The binder covers a surface of the organic hydroperoxide resistance protein from leotiomyceta formed by a helix and the neighboring C-terminal strand. It is a 126-residue nanobody, numbered sequentially along its chain, as is the target. All structures and outcomes described here are computed predictions, untested by experiment.

Target sequence: MAKALGGQGDVGKTNPEELFAAGYGACFQSAMNASAISLKIKMPEREEDSVVETTVHLVGDMKKLDMGIRVDMKVKVKGLERNQLEKVVAKAKEVCPYSRATKGNVTTNIEVVHG

Starting nanobody: EVQLVESGGGLVQPGGSLRLSCAASGRTSGIDLMAWFRQAPGQEREFVAGIRVEINIILYADSVRGRFTNSRDNSKNTLYLQMNSLRAEDTAVYYCAATRNYKHGALGAQETYDYWGQGTLVTVSS

This is the structural model for those sequences.
């Protein structure tokens, strides 16, 4: 379950960057949960203790119509040591469909924040 | 076989900023984890920030999170540490560290890293 709406104040608008951020964040949270099970690492039971904050930035040169996106994520998971969380996030990046779809084309920066 | 050279250290007042650079040279292929450590006089070397190179997973020590930014330039073998809102307790020699083929280990443990720079001194004093 994900709380990764980058533009949460704009719910109901058709901003493409916010829609991509919401989808990616939700996908990434699910991938983390699956990855943690595979790694035998226990994720917190409370939803508010596992948060993926996702922001999508439009990048490039709009005057030349040479535009792309950059994704920045902050992963905040309480109750995990930094090394455990890094393992979960690294595995999640390998298996998340959005990460796989954007590989090689979209810069994605993931900050691991431990609780 | 891998050389790491830090630069950018100096004297700065509390609240100030510095940007450290770590240039990697030599046989750099396969380096997949780089980090900054620091050591104040009489203290053990401590982890500051790390980055999983190529997959861009970034970690910070709690004491610097929100004030320091760890980054790399695209496709460059140079690691940067932007240090803002500096405090007296940030005074230390800052070391760049790297390893290749990282599989396991603690990201904050010195033993994880095979290659080390000679360090750059940061002094925060009024």
């Amino acid at each position: 379950m994900a709380k990764a709406l980058g533009g949460q104040g704009d719910v109901g608008k058709t901003n493409p960057e916010e829609l991509f951020a919401a989808g990616y964040g939700a996908c990434f949270q699910s991938a983390m949960n699956a990855s943690a099970i595979s790694l035998k690492i226990k994720m917190p039971e409370r939803e508010e203790d596992s948060v993926v904050e996702t922001t999508v930035h439009l990048v490039g040169d709009m005057k030349k119509l040479d535009m792309g996106i950059r994704v920045d994520m902050k992963v905040k998971v309480k109750g995990l040591e930094r090394n455990q969380l890094e393992k979960v996030v690294a595995k999640a990046k390998e298996v998340c469909p959005y990460s796989r779809a954007t590989k090689g084309n979209v810069t994605t920066n993931i900050e691991v924040v431990h609780g | 076989e891998v050389q790491l050279v830090e630069s950018g250290g100096g004297l700065v007042q509390p609240g100030g900023s510095l940007r450290l650079s770590c240039a990697a040279s030599g046989r750099t292929s396969g380096i997949d984890l780089m980090a900054w450590f620091r050591q104040a006089p009489g203290q053990e070397r401590e982890f500051v920030a790390g980055i999983r190179v190529e997959i861009n997973i970034i970690l910070y020590a709690d004491s610097v999170r929100g004030r320091f930014t760890n980054s790399r330039d695209n496709s460059k073998n140079t690691l940067y540490l932007q240090m803002n809102s500096l405090r007296a307790e940030d005074t230390a020699v800052y070391y760049c560290a790297a390893t290749r083929n990282y599989k396991h280990g603690a990201l904050g443990a010195q033993e994880t890293y095979d290659y080390w720079g000679q360090g750059t001194l940061v002094t925060v004093s009024s």

In the starting model, the binder's CDR2 spans both elements. Asn56 and Ile58 form backbone hydrogen bonds with the target strand at Ile110 and Val112, while Ile55 and Ile57 rest against the helix around Val89, Ala90 and Lys93. Binder Arg52 forms a salt bridge with target Glu86, and CDR3 reaches the same helix. Each trial modifies the baseline, meaning the best design so far.

## Trial 1: positions 52, 55, 59 and 103

The combination R52I, I55L, L59I and K103E is classified as affinity-enhancing in the prediction. Binder Ile52 gives up the salt bridge but still touches target Glu86. Leu55 and Ile59 keep their predecessors' contacts, and position 103 makes no stable contact before or after. Elsewhere, binder Tyr102 gains a hydrogen bond to Glu86, Arg65 gains one to the target His114 backbone, and Ile57 reaches target Ile110, while Asn56 loses its bond to target Asn109. The salt bridge thus appears dispensable, although no single replacement can be credited. All four enter the baseline.

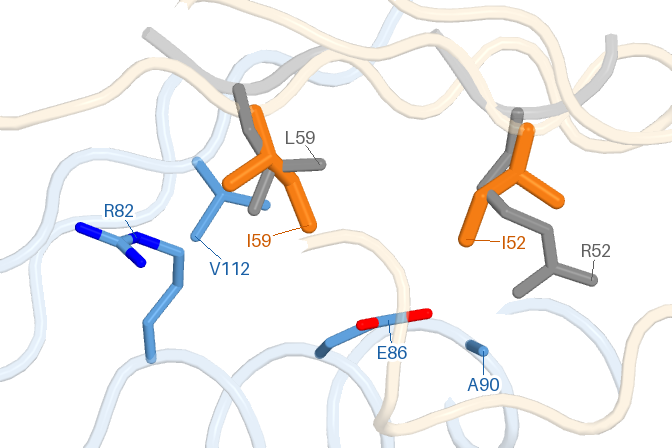
L59I and R52I are shown near target Arg82, Glu86, Ala90 and Val112, with old side chains gray, new ones orange and target residues blue. Each close-up shows one of several predicted models, with close polar atoms joined by dashes; the discussion ignores those that don't recur across predictions.

## Trial 2: positions 52, 57, 58 and 107

For I52Y, I57M, I58F and L107R, the predicted binding verdict is strongly unfavorable. The variant cannot be placed reliably on the target. In the baseline, binder Ile52 and Leu107 touch target Glu86, Ile57 sits between helix and strand, and Ile58 pairs with the strand. Larger side chains may crowd this region, but the cause is unresolved, and the baseline stands.

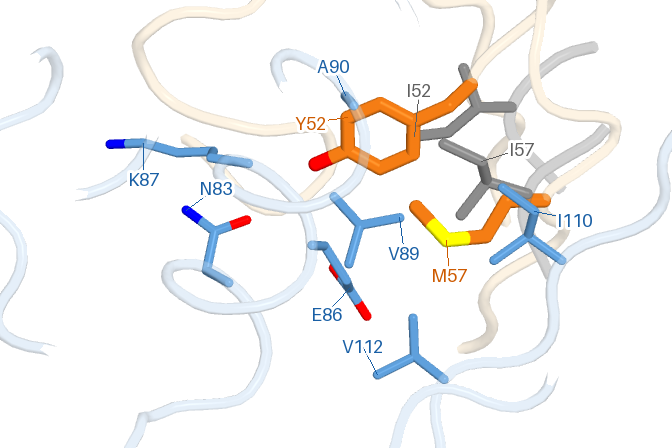
I57M and I52Y are shown with target Glu86, Val89, Ala90, Ile110 and Val112.

## Trial 3: positions 57, 58 and 104

Engineered into the baseline, I57F, I58V and H104Q are predicted to loosen binding greatly. No dependable complex emerges. Binder Ile57 normally meets target Val89, Ala90 and Ile110, a nonpolar patch that may not accommodate a rigid ring. The changes at strand-pairing Ile58 and at His104, which touches target Ala90, could also contribute. None is kept.

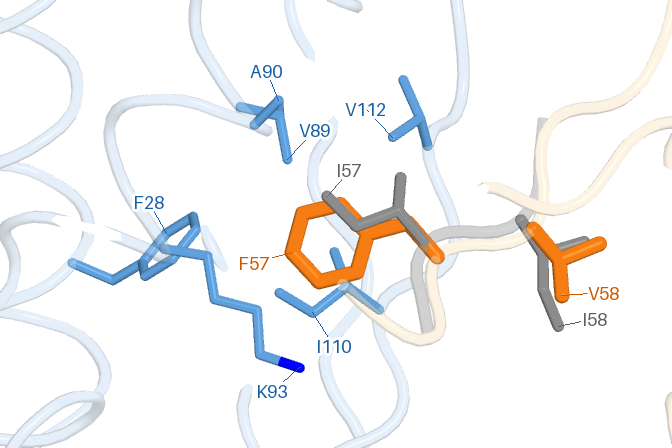
I57F and I58V, laid onto the earlier design's pose, are shown with target Val89, Ala90, Ile110 and Val112.

## Trial 4: positions 55, 58 and 102

The binder with L55P, I58N and Y102W is a far weaker predicted hit than the baseline. Its binding mode is uncertain. Proline restricts the backbone where binder Leu55 hydrogen-bonds to target Lys93, asparagine is a poorer strand former than isoleucine, and tryptophan lacks the hydroxyl with which Tyr102 probably binds target Glu86. Any of these could matter, and all are discarded.

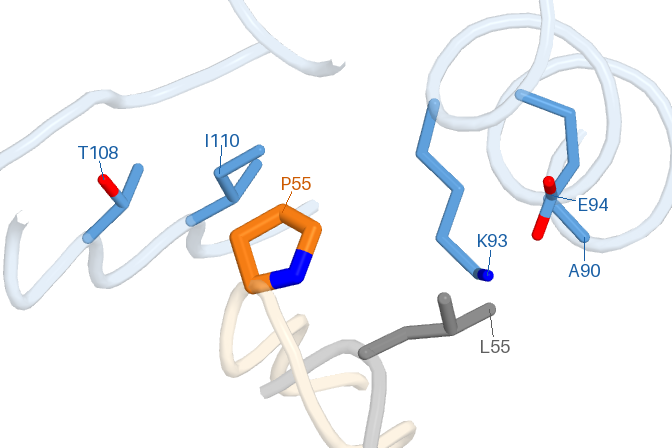
L55P is shown with target Ala90, Lys93, Glu94, Thr108 and Ile110.

## Trial 5: position 105

The single replacement G105S is classified by the modelling as strongly affinity-reducing. Binder Gly105 forms a backbone hydrogen bond to target Glu86, whereas the serine variant has no well-defined placement. The loop plausibly needs glycine's backbone freedom, or has no room for a side chain against the helix. Glycine stays.

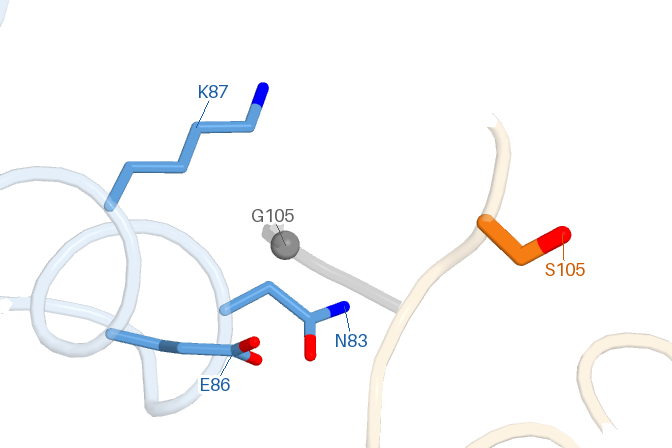
G105S, laid onto the earlier design's pose, is shown with target Asn83, Glu86 and Lys87.

## Trial 6: position 109

For A109L, the computed binding verdict is neutral. Neither alanine nor leucine at this CDR3 position makes a lasting contact with the target, so the added nonpolar surface apparently has no partner. Binder Ile57 picks up a contact with target Lys93 without evident benefit. The baseline keeps alanine.

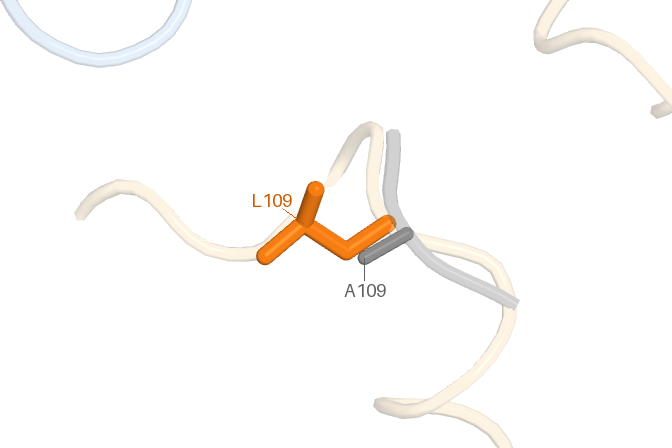
A109L is shown with no target residue close enough to be drawn.

## Trial 7: positions 54, 102, 104 and 106

Introducing E54W, Y102L, H104F and A106Q is expected to weaken binding sharply. The model finds no trustworthy arrangement. In the baseline, binder Glu54 has no stable partner, Ala106 only grazes target Glu86, and His104 touches target Ala90. Leucine cannot reproduce the side-chain hydrogen bond from Tyr102 to Glu86, which offers one possible explanation among several. The set is dropped.

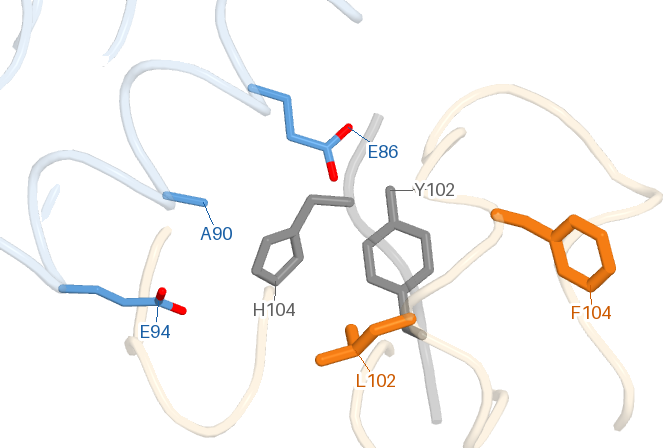
H104F and Y102L, laid onto the earlier design's pose, are shown with target Glu86, Ala90 and Glu94.

## Trial 8: positions 55, 56, 102 and 105

With L55D, N56R, Y102M and G105A, the binder is a much weaker hit than the baseline in the prediction. No reliable geometry results. The replacements put charges at binder residues that meet target Ala90, Lys93 and Ile110, and alter both CDR3 residues that hydrogen-bond to target Glu86. Given the G105S result, losing glycine may be sufficient by itself. The baseline is unchanged.

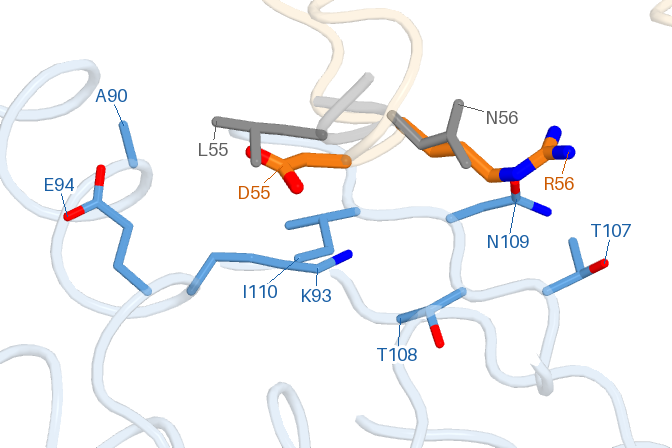
N56R and L55D are shown with target Ala90, Lys93, Glu94, Asn109 and Ile110.

## Trial 9: positions 55, 58, 102 and 105

The set L55N, I58V, Y102K and G105E is classified as strongly affinity-reducing in the model. Its position on the target is again unresolved. Lysine at binder position 102 could in principle pair with target Glu86, but glutamate at 105 replaces the glycine and brings a like charge toward that same residue. The effects on helix contact at 55 and strand pairing at 58 cannot be separated from this. Nothing is carried forward.

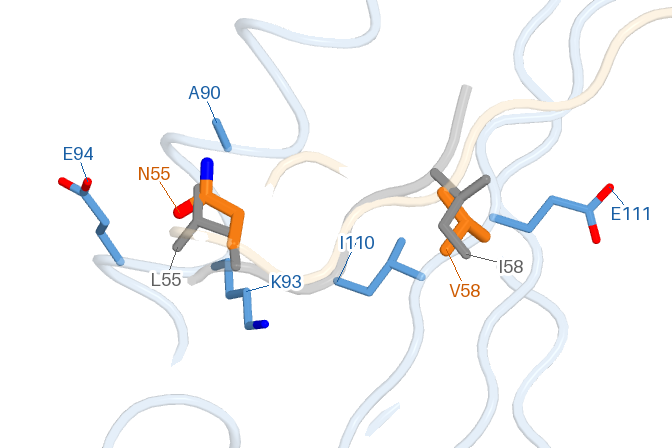
L55N and I58V are shown with target Ala90, Lys93, Glu94, Ile110 and Glu111.

## Trial 10: positions 55, 59 and 104

Looking at L55H, I59M and H104Y, the predicted verdict is strongly favorable. Binder His55 keeps the contacts with target Ala90 and Lys93 and extends to Glu94. Tyr104 covers target Lys87, Ala90 and Lys91 and hydrogen-bonds to Glu94, where histidine touched only Ala90. Met59 retains the contacts with target Arg82, Glu86 and Val112.

Rings with polar groups plausibly suit this helix because they can lie against alanine and the nonpolar stems of lysines while tolerating nearby charges. The individual contributions are not isolated, and all three replacements join the baseline.

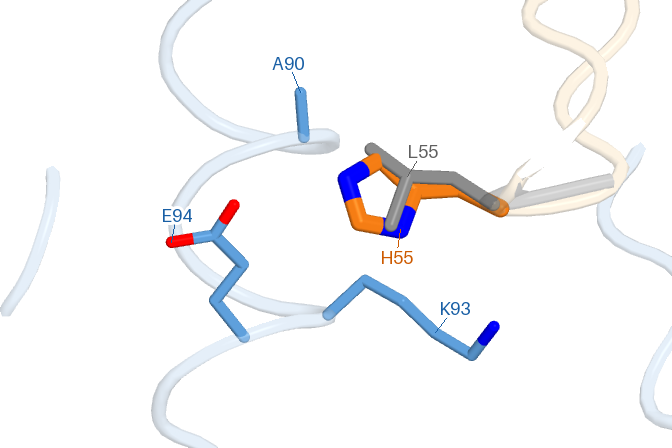
L55H is shown with target Ala90, Lys93 and Glu94.

## Trial 11: position 107

Engineered into the baseline, L107D tightens predicted binding. Binder Leu107 made a backbone hydrogen bond to target Glu86, whereas Asp107 forms a salt bridge with target Arg82. That pairing appears to outweigh the like charge of nearby Glu86.

The surroundings also adjust. Binder Phe47 and Met59 lose contact with Arg82, Ile57 shifts from target Ile110 to Val112, Ile58 meets target Asn109, and Arg65 gains a salt bridge with target Glu111. The replacement is adopted.

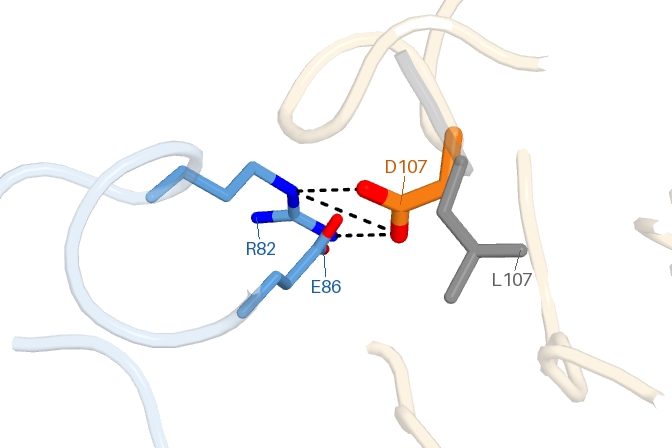
L107D is shown with target Arg82 and Glu86, with the old binder laid onto the new pose.

## Trial 12: positions 57, 58, 59 and 104

The binder carrying I57V, I58L, M59F and Y104F is a far weaker modelled hit than the baseline. The shorter Val57 keeps target Val112 but loses Val89 and Ala90, and binder Ile52 and His55 lose target Glu86 and Glu94, respectively. Leu58 preserves strand pairing, and Phe59 adds contacts with target Glu86 and His114. Phe104 matches the tyrosine, which in this baseline lies along target Asn83, Glu86, Lys87 and Ala90. A weaker hold on the helix is a plausible cause, and the set is rejected.

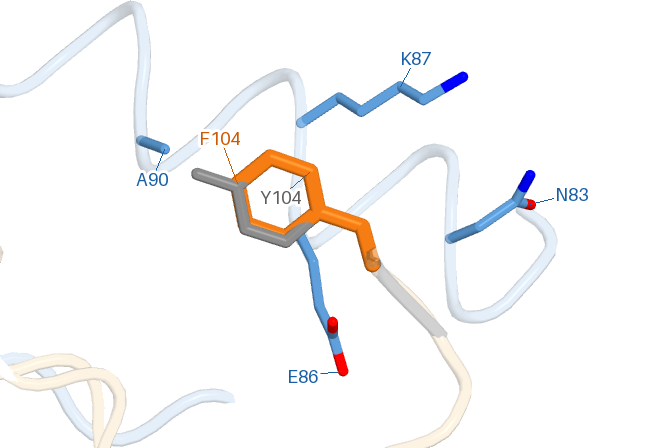
Y104F is shown with target Asn83, Glu86, Lys87 and Ala90.

## Trial 13: positions 57, 102 and 104

The combination I57L, Y102H and Y104L is classified as strongly affinity-reducing by prediction. Binder Leu57 keeps isoleucine's contacts and adds target Ile110, and Asn56 gains a bond to the target Thr108 backbone. However, His102 loses the hydrogen bond to target Glu86, Leu104 no longer reaches target Asn83 or Ala90, and Ile52 and His55 again lose Glu86 and Glu94. Gains along the strand apparently do not offset losses on the helix. The baseline is retained.

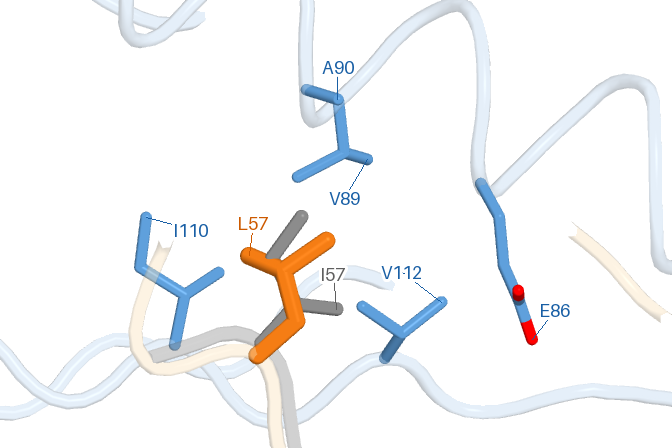
I57L is shown with target Glu86, Val89, Ala90, Ile110 and Val112.

## Trial 14: positions 52, 55, 59 and 104

For I52Q, H55D, M59L and Y104D, the computed verdict is strongly unfavorable. The complex cannot be modelled with confidence. Aspartates replace the binder rings at 55 and 104, probably reducing helix coverage and placing negative charge near target Glu94 and Glu86. The roles of Gln52, at a Glu86 contact, and Leu59, at a Val112 contact, remain unknown. None is adopted.

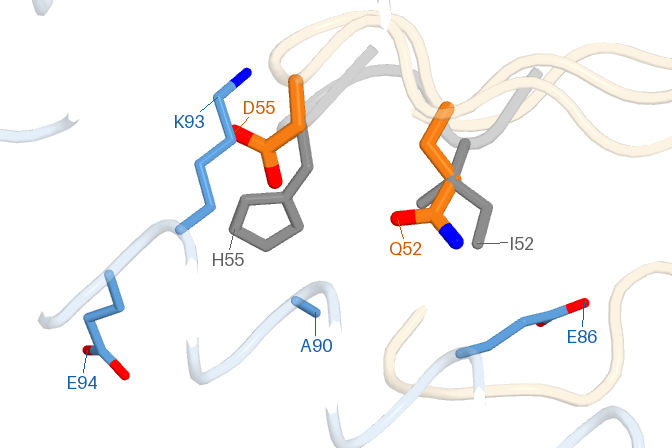
H55D and I52Q are shown with target Glu86, Ala90, Lys93 and Glu94.

## Trial 15: position 56

Introduced into the baseline, N56W is predicted to loosen binding substantially. Binder Trp56 keeps the backbone bond with target Ile110 and lies against target Thr107 and Asn109, but lacks the hydrogen bond that Asn56 makes to Asn109 in this baseline. That bond also disappeared in trial 1, where the design improved, so its loss is an incomplete explanation. A bulky ring may fit poorly on this polar stretch. Asparagine stays.

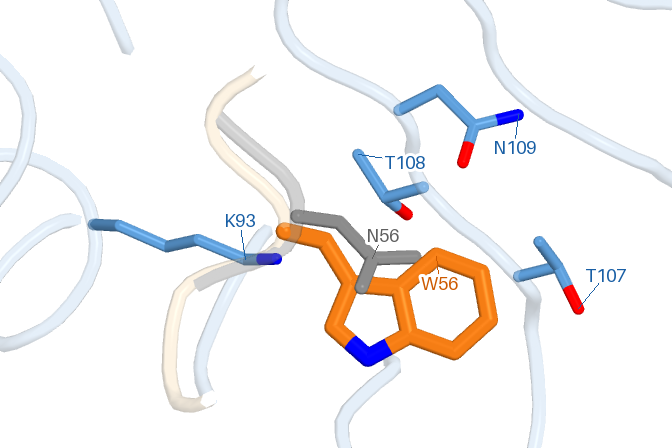
N56W is shown with target Lys93, Thr107, Thr108 and Asn109.

## What the predictions favor

The best design is that of trial 11, which carries R52I, I55H, L59M, K103E, H104Y and L107D relative to the start. It has a confidently modelled interface and far better predicted binding than the starting nanobody.

Final nanobody: EVQLVESGGGLVQPGGSLRLSCAASGRTSGIDLMAWFRQAPGQEREFVAGIIVEHNIIMYADSVRGRFTNSRDNSKNTLYLQMNSLRAEDTAVYYCAATRNYEYGADGAQETYDYWGQGTLVTVSS

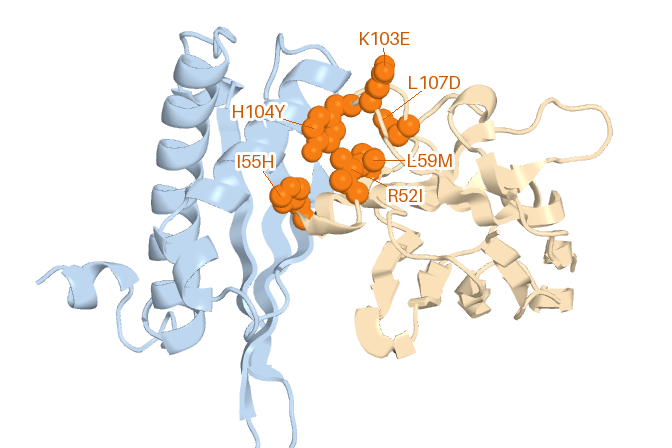
The final complex is shown with the target pale blue, the binder pale orange and side chains that differ from the start as orange spheres.

The predictions favor a binder that pairs with the target strand while covering the helix. Binder Asn56 and Ile58 supply backbone bonds to target Ile110 and Val112, supported by framework Tyr60 and Arg65 at target Glu111. A branched nonpolar Ile57 bridges target Val89, Ala90 and Val112, with Met59 also against Val112. On the helix, the favored arrangement has polar rings at binder positions 55 and 104, Ile52 against target Glu86, Tyr102 and Gly105 hydrogen-bonded to Glu86, and an acidic residue at 107 facing target Arg82.

Single replacements give the firmest guidance: aspartate is favored over leucine at 107, serine at 105 and tryptophan at 56 are strongly disfavored, and leucine at 109 adds nothing. The combined trials suggest, less certainly, avoiding other departures from Gly105, replacing Ile57, Ile58 or Tyr102, placing aspartate at 55 or 104, and trading helix coverage for contacts along the strand.